Side-chain substitutions in a minibinder against Gigasporaceae protein 11730_t:CDS:1

The starting design is a 94-residue helical minibinder that lays its first and third helices against a mostly helical surface of the target, the Gigasporaceae protein 11730_t:CDS:1. All structures and binding effects described here are computed predictions, and none is an experimental result.

Target sequence: MRRPLDPVWEHFATTALKSPGHFSAVCKYCNTQFSHGRPNELEVHLAKECEGESIDDEIRSKYFEIAVQRQLSKEKTSSKN

Starting design: SEEELAELIKLARELAKLFRELIRLIKNRKNIEEIIKLLEKVREIIDEIEEIAEENGSENAEFILEMAKFQFKRLEKKARKKMKAAAAKKKKSS

Predicted complex (target, then binder):
């Protein structure tokens, strides 16, 4: 079953794990392997770890913004800004 | 602190805008002077975030800083590579 819903999964080759809704992932750009892929980890990988030559700069910039947003939202879970 | 978080959000939004503009300019190989100006502006903002990280021991500032430096380093490298290629091409054609 291959139905990861987050857009980040389009950048990874996935394999369903025994647990439903869980996937392993391999980065299409640098072949880094994630034995248990998590969307936030995959986003951070694209933003600050992926050394692949084929990744478009626009993709990296998109995930820079997403990863920052997630990080700063953790600080705002109990407050309003 | 709320003040730190607000400043980091502002700085991160500005970085995102600068990165998008840099990417567009580098792709089009236009306005080398503008690319250099934008690289300098990105450096200034990175320095501001670095000060926040050092002053407050801020994990959020460190997280943003790490990602910003990674993207900046790669864009700066691409900009320099394209500038060198353009200069070499001019010499051959003259």
């Amino acid at each position: 079953m291959r139905r990861p819903l987050d857009p980040v999964w389009e950048h990874f080759a996935t394999t369903a794990l025994k647990s439903p809704g869980h996937f392993s992932a391999v980065c299409k750009y640098c072949n880094t392997q994630f034995s248990h892929g998590r969307p936030n980890e995959l986003e951070v990988h694209l933003a600050k770890e992926c050394e692949g030559e084929s990744i478009d700069d626009e993709i990296r910039s998109k995930y820079f913004e997403i990863a920052v947003q997630r990080q700063l939202s953790k600080e705002k879970t109990s407050s309003k800004n | 602190s709320e003040e730190e978080l607000a400043e980091l959000i502002k700085l991160a939004r500005e970085l995102a805008k600068l990165f998008r503009e840099l990417i567009r300019l580098i792709k089009n190989r236009k306005n080398i002077e503008e690319i250099i100006k934008l690289l300098e502006k990105v450096r200034e903002i990175i320095d501001e975030i670095e000060e926040i990280a050092e002053e407050n021991g801020s994990e959020n500032a460190e997280f943003i800083l790490e990602m910003a430096k990674f993207q900046f380093k790669r864009l700066e490298k691409k900009a320099r590579k394209k500038m060198k290629a353009a200069a070499a091409k001019k010499k051959k054609s003259s």

Binder L15, F19, I64 and M67 gather around target F64 and V68, while binder F70 lies against the target stretch from A47 to E51. Salt bridges join binder R20, K27 and K78 to target E65, E58 and D57, respectively. Every substitution is in the binder, and each mutant is built from and compared with the current lead, initially the starting design.

The first mutant combines Q71->K and K78->L, and the predicted effect is strongly negative. In the lead, binder Q71 rests against target R60 and S61, and binder K78 pairs with target D57. The mutant cannot be placed reliably on the target, so its contacts are unknown. A positive charge beside R60 and the removal of a salt bridge are both plausible costs.

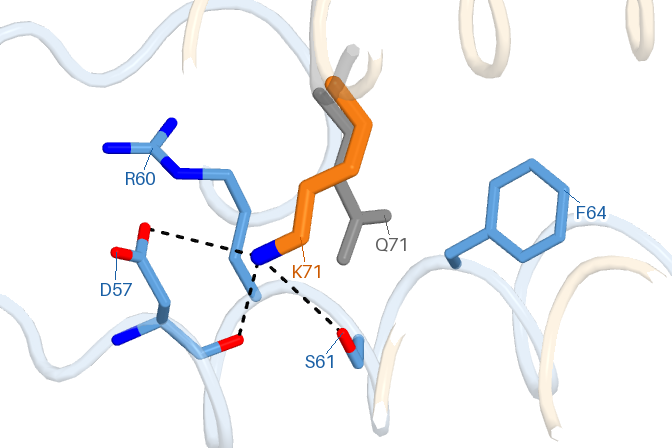
Binder Q71->K near target D57, R60, S61 and F64, with the old side chain gray, the new one orange and target residues blue. Here and below, any dashes link polar atoms that lie close in one sampled model; some don't hold up in repeat predictions, and the text doesn't count them.

A68->S makes essentially no predicted difference. Alanine and serine both just graze target F64 from the third helix, suggesting that a small hydroxyl fits here but adds nothing. The starting design remains the lead.

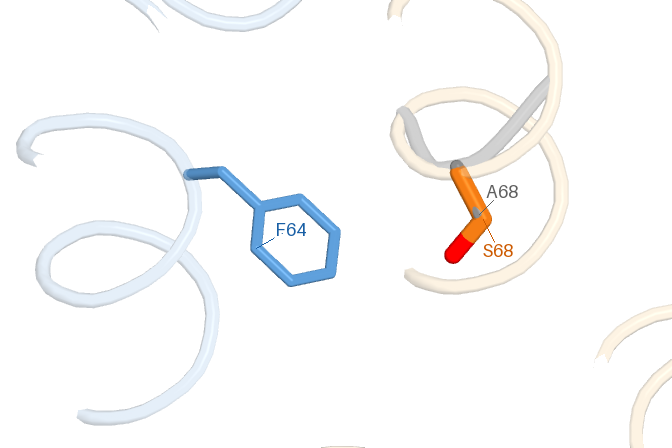
Binder A68->S beside target F64.

At the same position, A68->Y gives a predicted loss. The tyrosine reaches target V68 and binder Q71 gains contact with target F64, but binder L15 and F19 lose that ring and binder L5 leaves target L72. The bulky side chain probably disturbs the seating of the first helix.

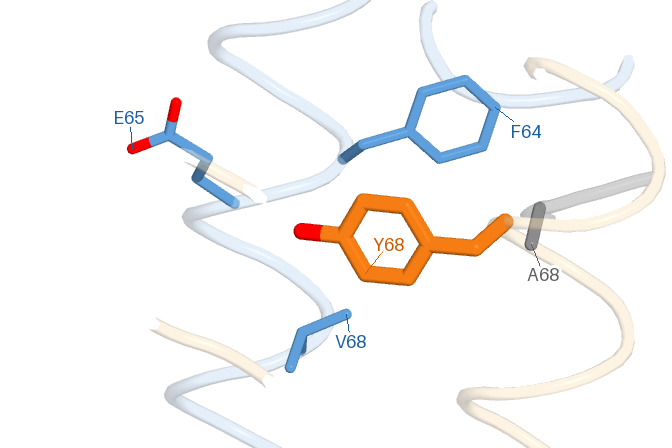
Binder A68->Y with target F64, E65 and V68.

A16->F is computed to be favorable. From the first helix, alanine meets only target E65, whereas phenylalanine spreads across target F64, E65, V68 and Q69. Binder A68 also settles against F64. The ring likely covers nonpolar surface that a methyl group leaves open, and this mutant becomes the current lead.

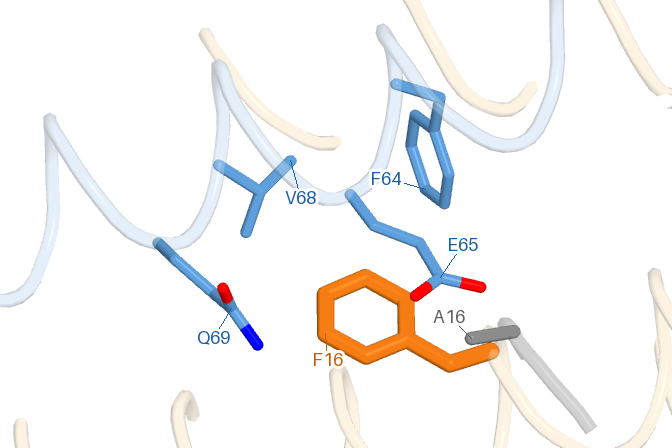
Binder A16->F with target F64, E65, V68 and Q69.

Pairing L5->F with F16->L has a negative predicted effect. Near the binder's N terminus, phenylalanine touches the same target residues as leucine did: L72, E75 and K76. Binder L16 keeps target F64 and E65 but falls short of V68 and Q69. That reduced coverage is the likelier cause, although the two substitutions are not separated.

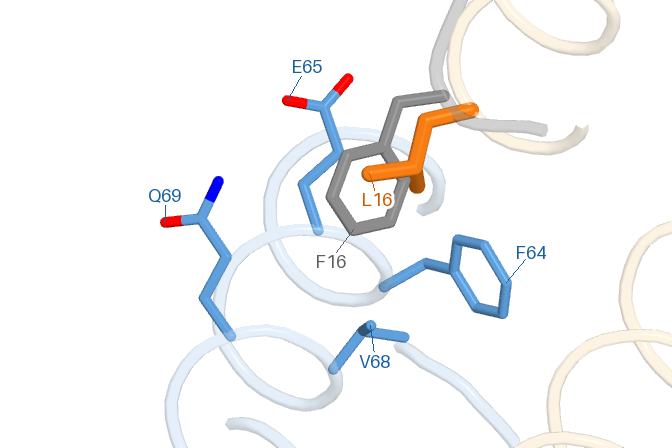
Binder F16->L with target F64, E65, V68 and Q69.

F70->Y together with Q71->N is computed to be unfavorable. The tyrosine hydrogen-bonds to the backbone of target C50 but gives up phenylalanine's packing against target A47 and E49. The asparagine trades a hydrogen bond with target S61 for one with the A47 backbone. These new polar contacts apparently do not repay what is lost.

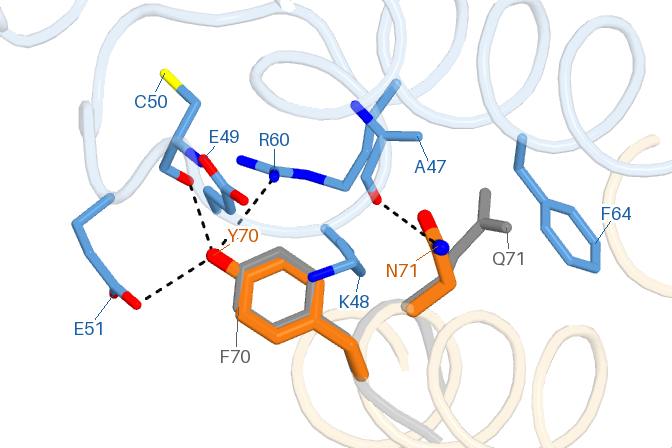
Binder F70->Y and Q71->N with target A47, K48, E49, C50, E51, R60 and F64.

A predicted loss follows from I23->K with F70->Y. On the first helix, lysine replaces isoleucine's packing against target D57 and E58 with a salt bridge to E58. The tyrosine now hydrogen-bonds to target R60 and again loses target E49. Both Y70 mutants fall behind, which hints that the hydroxyl suits this site poorly, though each carries a second change.

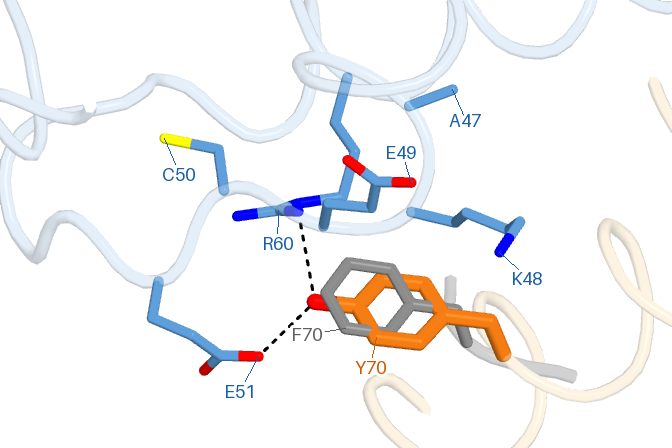
Binder F70->Y with target A47, K48, E49, C50, E51 and R60.

For F16->Y with F63->L, the predicted effect is negative. Binder Y16 lies toward target S61 and away from V68 and Q69, and the salt bridge from binder R20 to target E65 disappears. On the third helix, L63 keeps target Q71 but exchanges target A67 for K48. As with leucine at position 16, lost coverage of V68 may contribute.

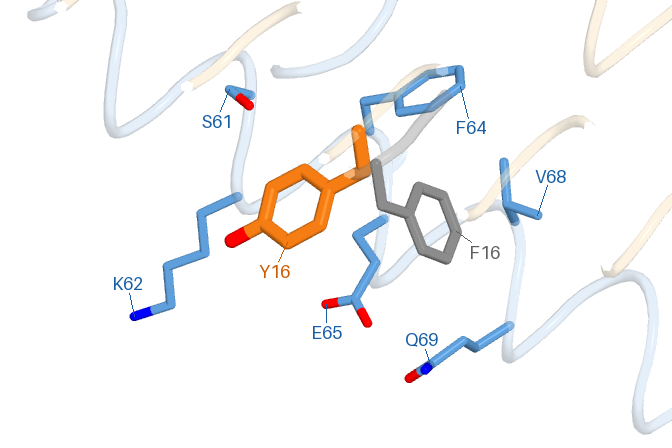
Binder F16->Y with target S61, K62, F64, E65, V68 and Q69.

The combination of I64->F and A68->K produces a large predicted loss. In the lead, binder I64 lies against target V68 and L72, and binder A68 against target F64. The mutant has no dependable modelled placement. A long, charged side chain in the tight nonpolar space at position 68 is a plausible cause.

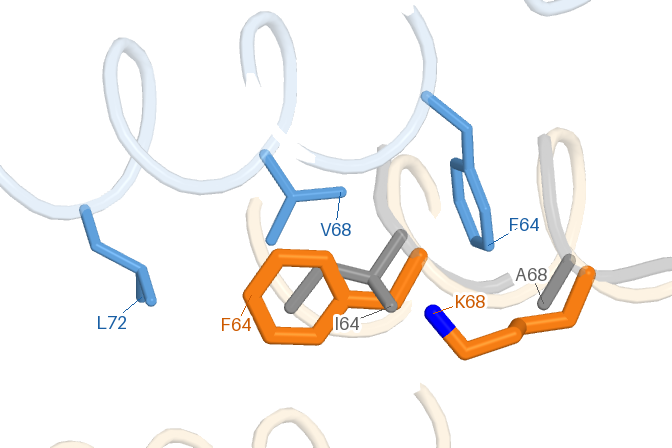
Binder I64->F and A68->K with target F64, V68 and L72.

With I64->F and K78->H, predicted binding is about unchanged, and the lead is retained. The binder's new phenylalanine contacts target F64 and V68, while binder L8 picks up the L72 contact it gives up. Histidine holds target D57 through a hydrogen bond in place of the salt bridge. Since I64->F is tolerated here, A68->K is the likelier source of the preceding loss.

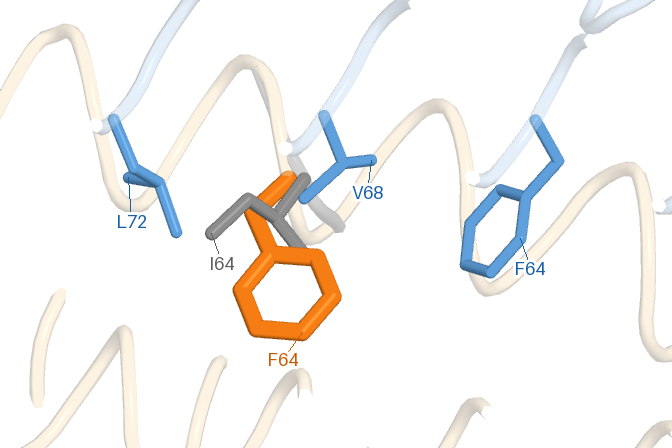
Binder I64->F with target F64, V68 and L72.

R20->G with A68->L is computed to be strongly unfavorable. Glycine removes the salt bridge to target E65 and may also destabilize the first helix. Leucine still meets target F64, but binder L5 and N60 lose target L72. Either substitution could be responsible, and the result fits the idea that position 68 has little spare room.

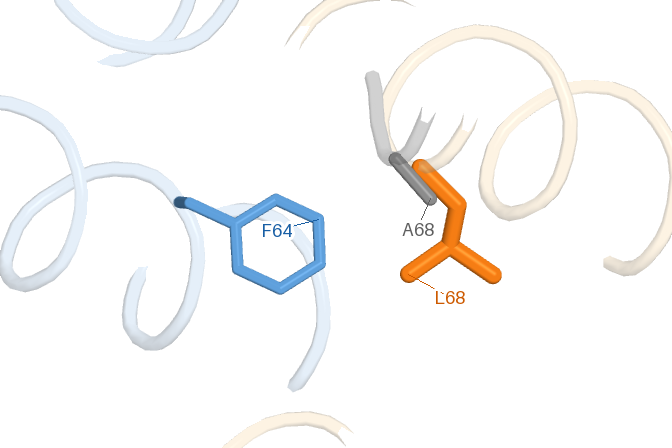
Binder A68->L beside target F64.

M67->F and R74->K together yield a predicted gain. Binder F67 keeps methionine's contacts with target K48, F64 and A67 and extends to V44 and A47, probably filling this largely nonpolar patch more completely. Binder R74 sat close to the like charge of target R60; lysine still touches R60 but forms a salt bridge with target E51. Both may help, and both enter the current lead.

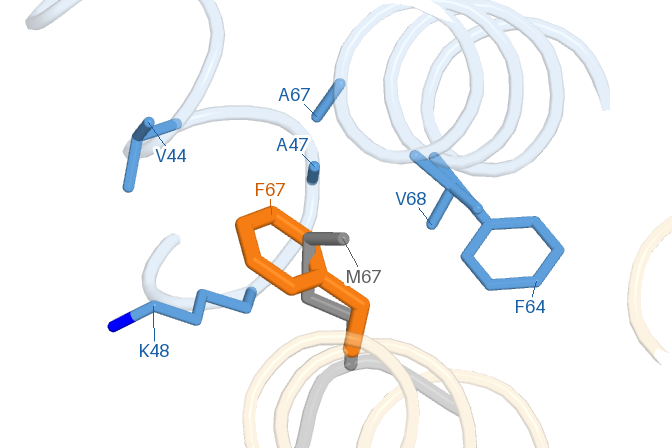
Binder M67->F with target V44, A47, K48, F64, A67 and V68.

The predicted effect of N60->T with Q71->N is positive. At the start of the third helix, threonine hydrogen-bonds to target E75, replacing asparagine's hydrogen bond to target Q71 and its packing against L72 and E75. Binder N71 hydrogen-bonds to target R60 and S61, which glutamine merely touched in the lead. Q71->N bonded differently in the unfavorable mutant with Y70, so its value may depend on its neighbors. Both substitutions are carried forward.

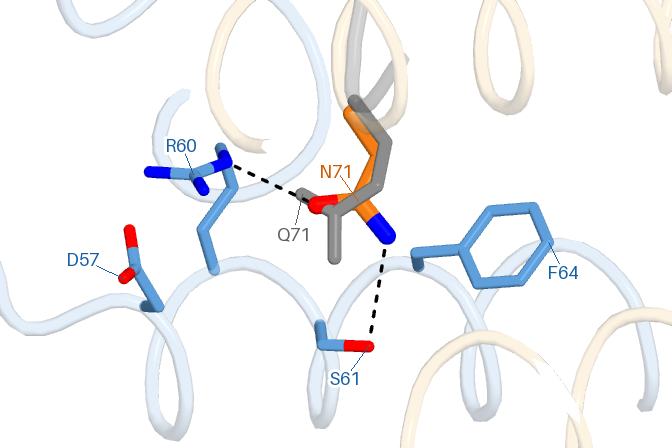
Binder Q71->N with target D57, R60, S61 and F64.

A large predicted loss accompanies F70->I with N71->K. Binder F70 spanned target A47, K48, E49, E51 and R60, whereas isoleucine makes no lasting contact. Lysine touches target S61 but forfeits the hydrogen bonds to it and to R60. The missing ring and a positive charge near R60 probably both matter.

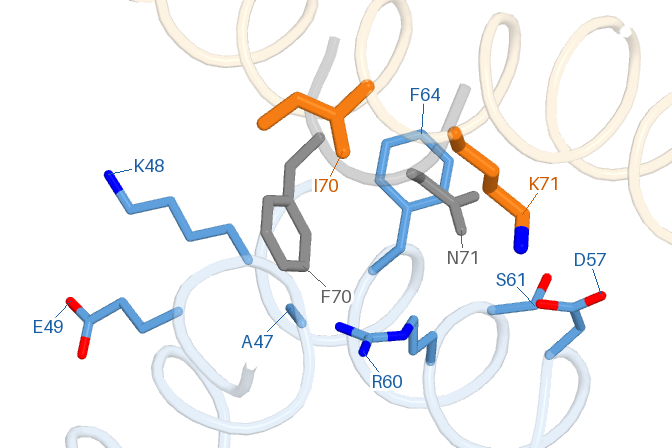
Binder F70->I and N71->K with target A47, K48, E49, D57, R60, S61 and F64.

I9->M with A12->W, both on the first helix, is computed to be unfavorable. Methionine preserves the contact with target L72. Alanine only brushed target V68 and L72, while tryptophan lies against both and reaches target F64 and E65. However, binder L15 loses F64, F16 loses V68, and R20 loses its salt bridge. The large ring seems to displace contacts that were already useful.

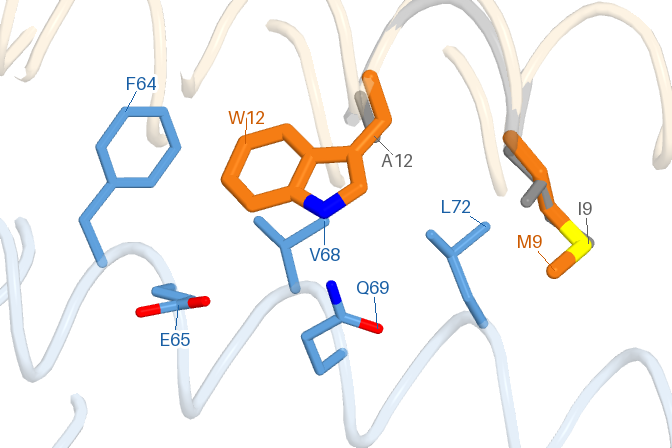
Binder A12->W and I9->M with target F64, E65, V68, Q69 and L72.

For A12->E with L75->Y, the predicted effect is strongly negative. The glutamate lies against target F64, and the tyrosine adds a hydrogen bond to target D57, which leucine simply rested against. The binder moves on the target, with L5 losing target E75 and K76 and L15 losing F64. A carboxylate on nonpolar surface is a likely cost, although the larger side chain at position 75 may also force the movement.

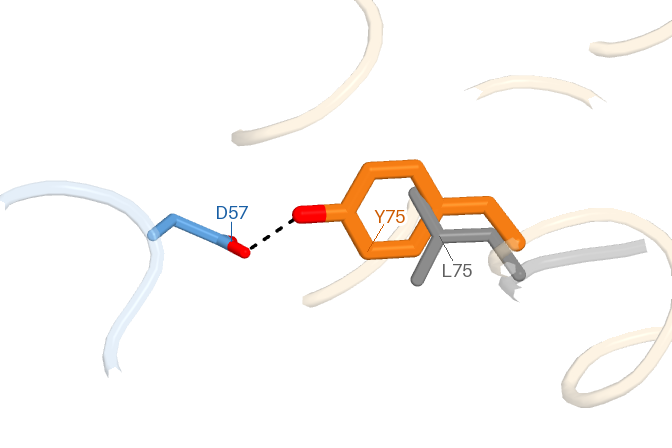
Binder L75->Y near target D57, with the old binder superimposed on the new pose.

L15->G with K78->L results in a large predicted loss. Neither new residue stays in touch with the target, so the packing against target F64 and the salt bridge to target D57 both vanish. The binder repositions, and its L5 and I9 leave their partners at target L72, E75 and K76. Removing a nonpolar and a charged anchor together probably loosens the fit.

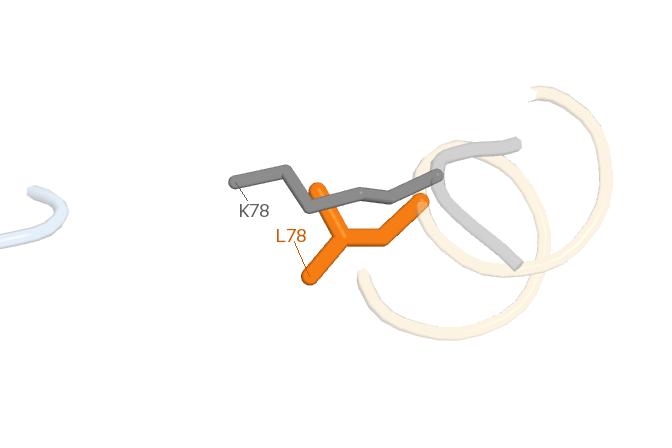
Binder K78->L, with the old binder superimposed on the new pose and no target residue near enough to draw.

The best design overall carries A16->F, N60->T, M67->F, Q71->N and R74->K. It shows a large predicted gain over the starting design, and its interface is modelled with confidence.

Final design: SEEELAELIKLARELFKLFRELIRLIKNRKNIEEIIKLLEKVREIIDEIEEIAEENGSETAEFILEFAKFNFKKLEKKARKKMKAAAAKKKKSS

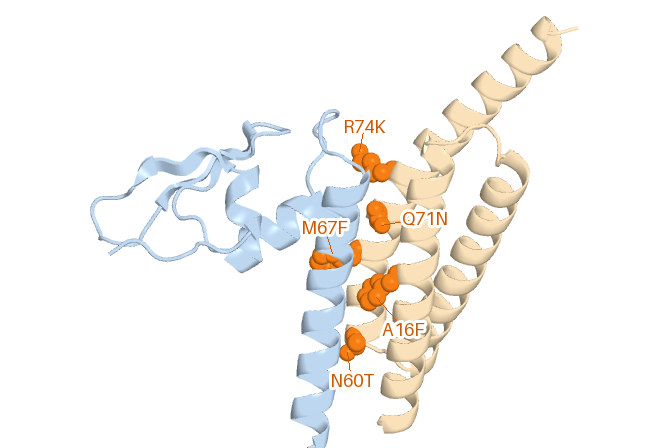
The final complex, with the target pale blue, the binder pale orange and side chains that differ from the start as orange spheres.

The predictions favor a nonpolar center built on phenylalanines: binder F16 over target F64 and V68, F67 against target V44, A47 and F64, and F70 along the target stretch from A47 to E51. Binder L15, F19 and a hydrophobic residue at 64 complete this center. Only the gain from F16 is isolated by a single substitution. Around the center, the predictions favor short hydrogen-bonding side chains, with binder T60 facing target E75 and N71 facing target R60 and S61. Positive charges at binder 20, 27, 74 and 78 match target E65, E58, E51 and D57, and histidine appears acceptable at 78.

Binder positions 12 and 68 are best kept small, since extra bulk there tends to cost neighboring contacts. Mostly on the evidence of paired substitutions, the predictions also disfavor lysine at 71, leucine at 78, glycine at 15 or 20, and the tested replacements for phenylalanine at 16 and 70. A new hydrogen bond or salt bridge generally does not pay in these models when it comes at the expense of established packing.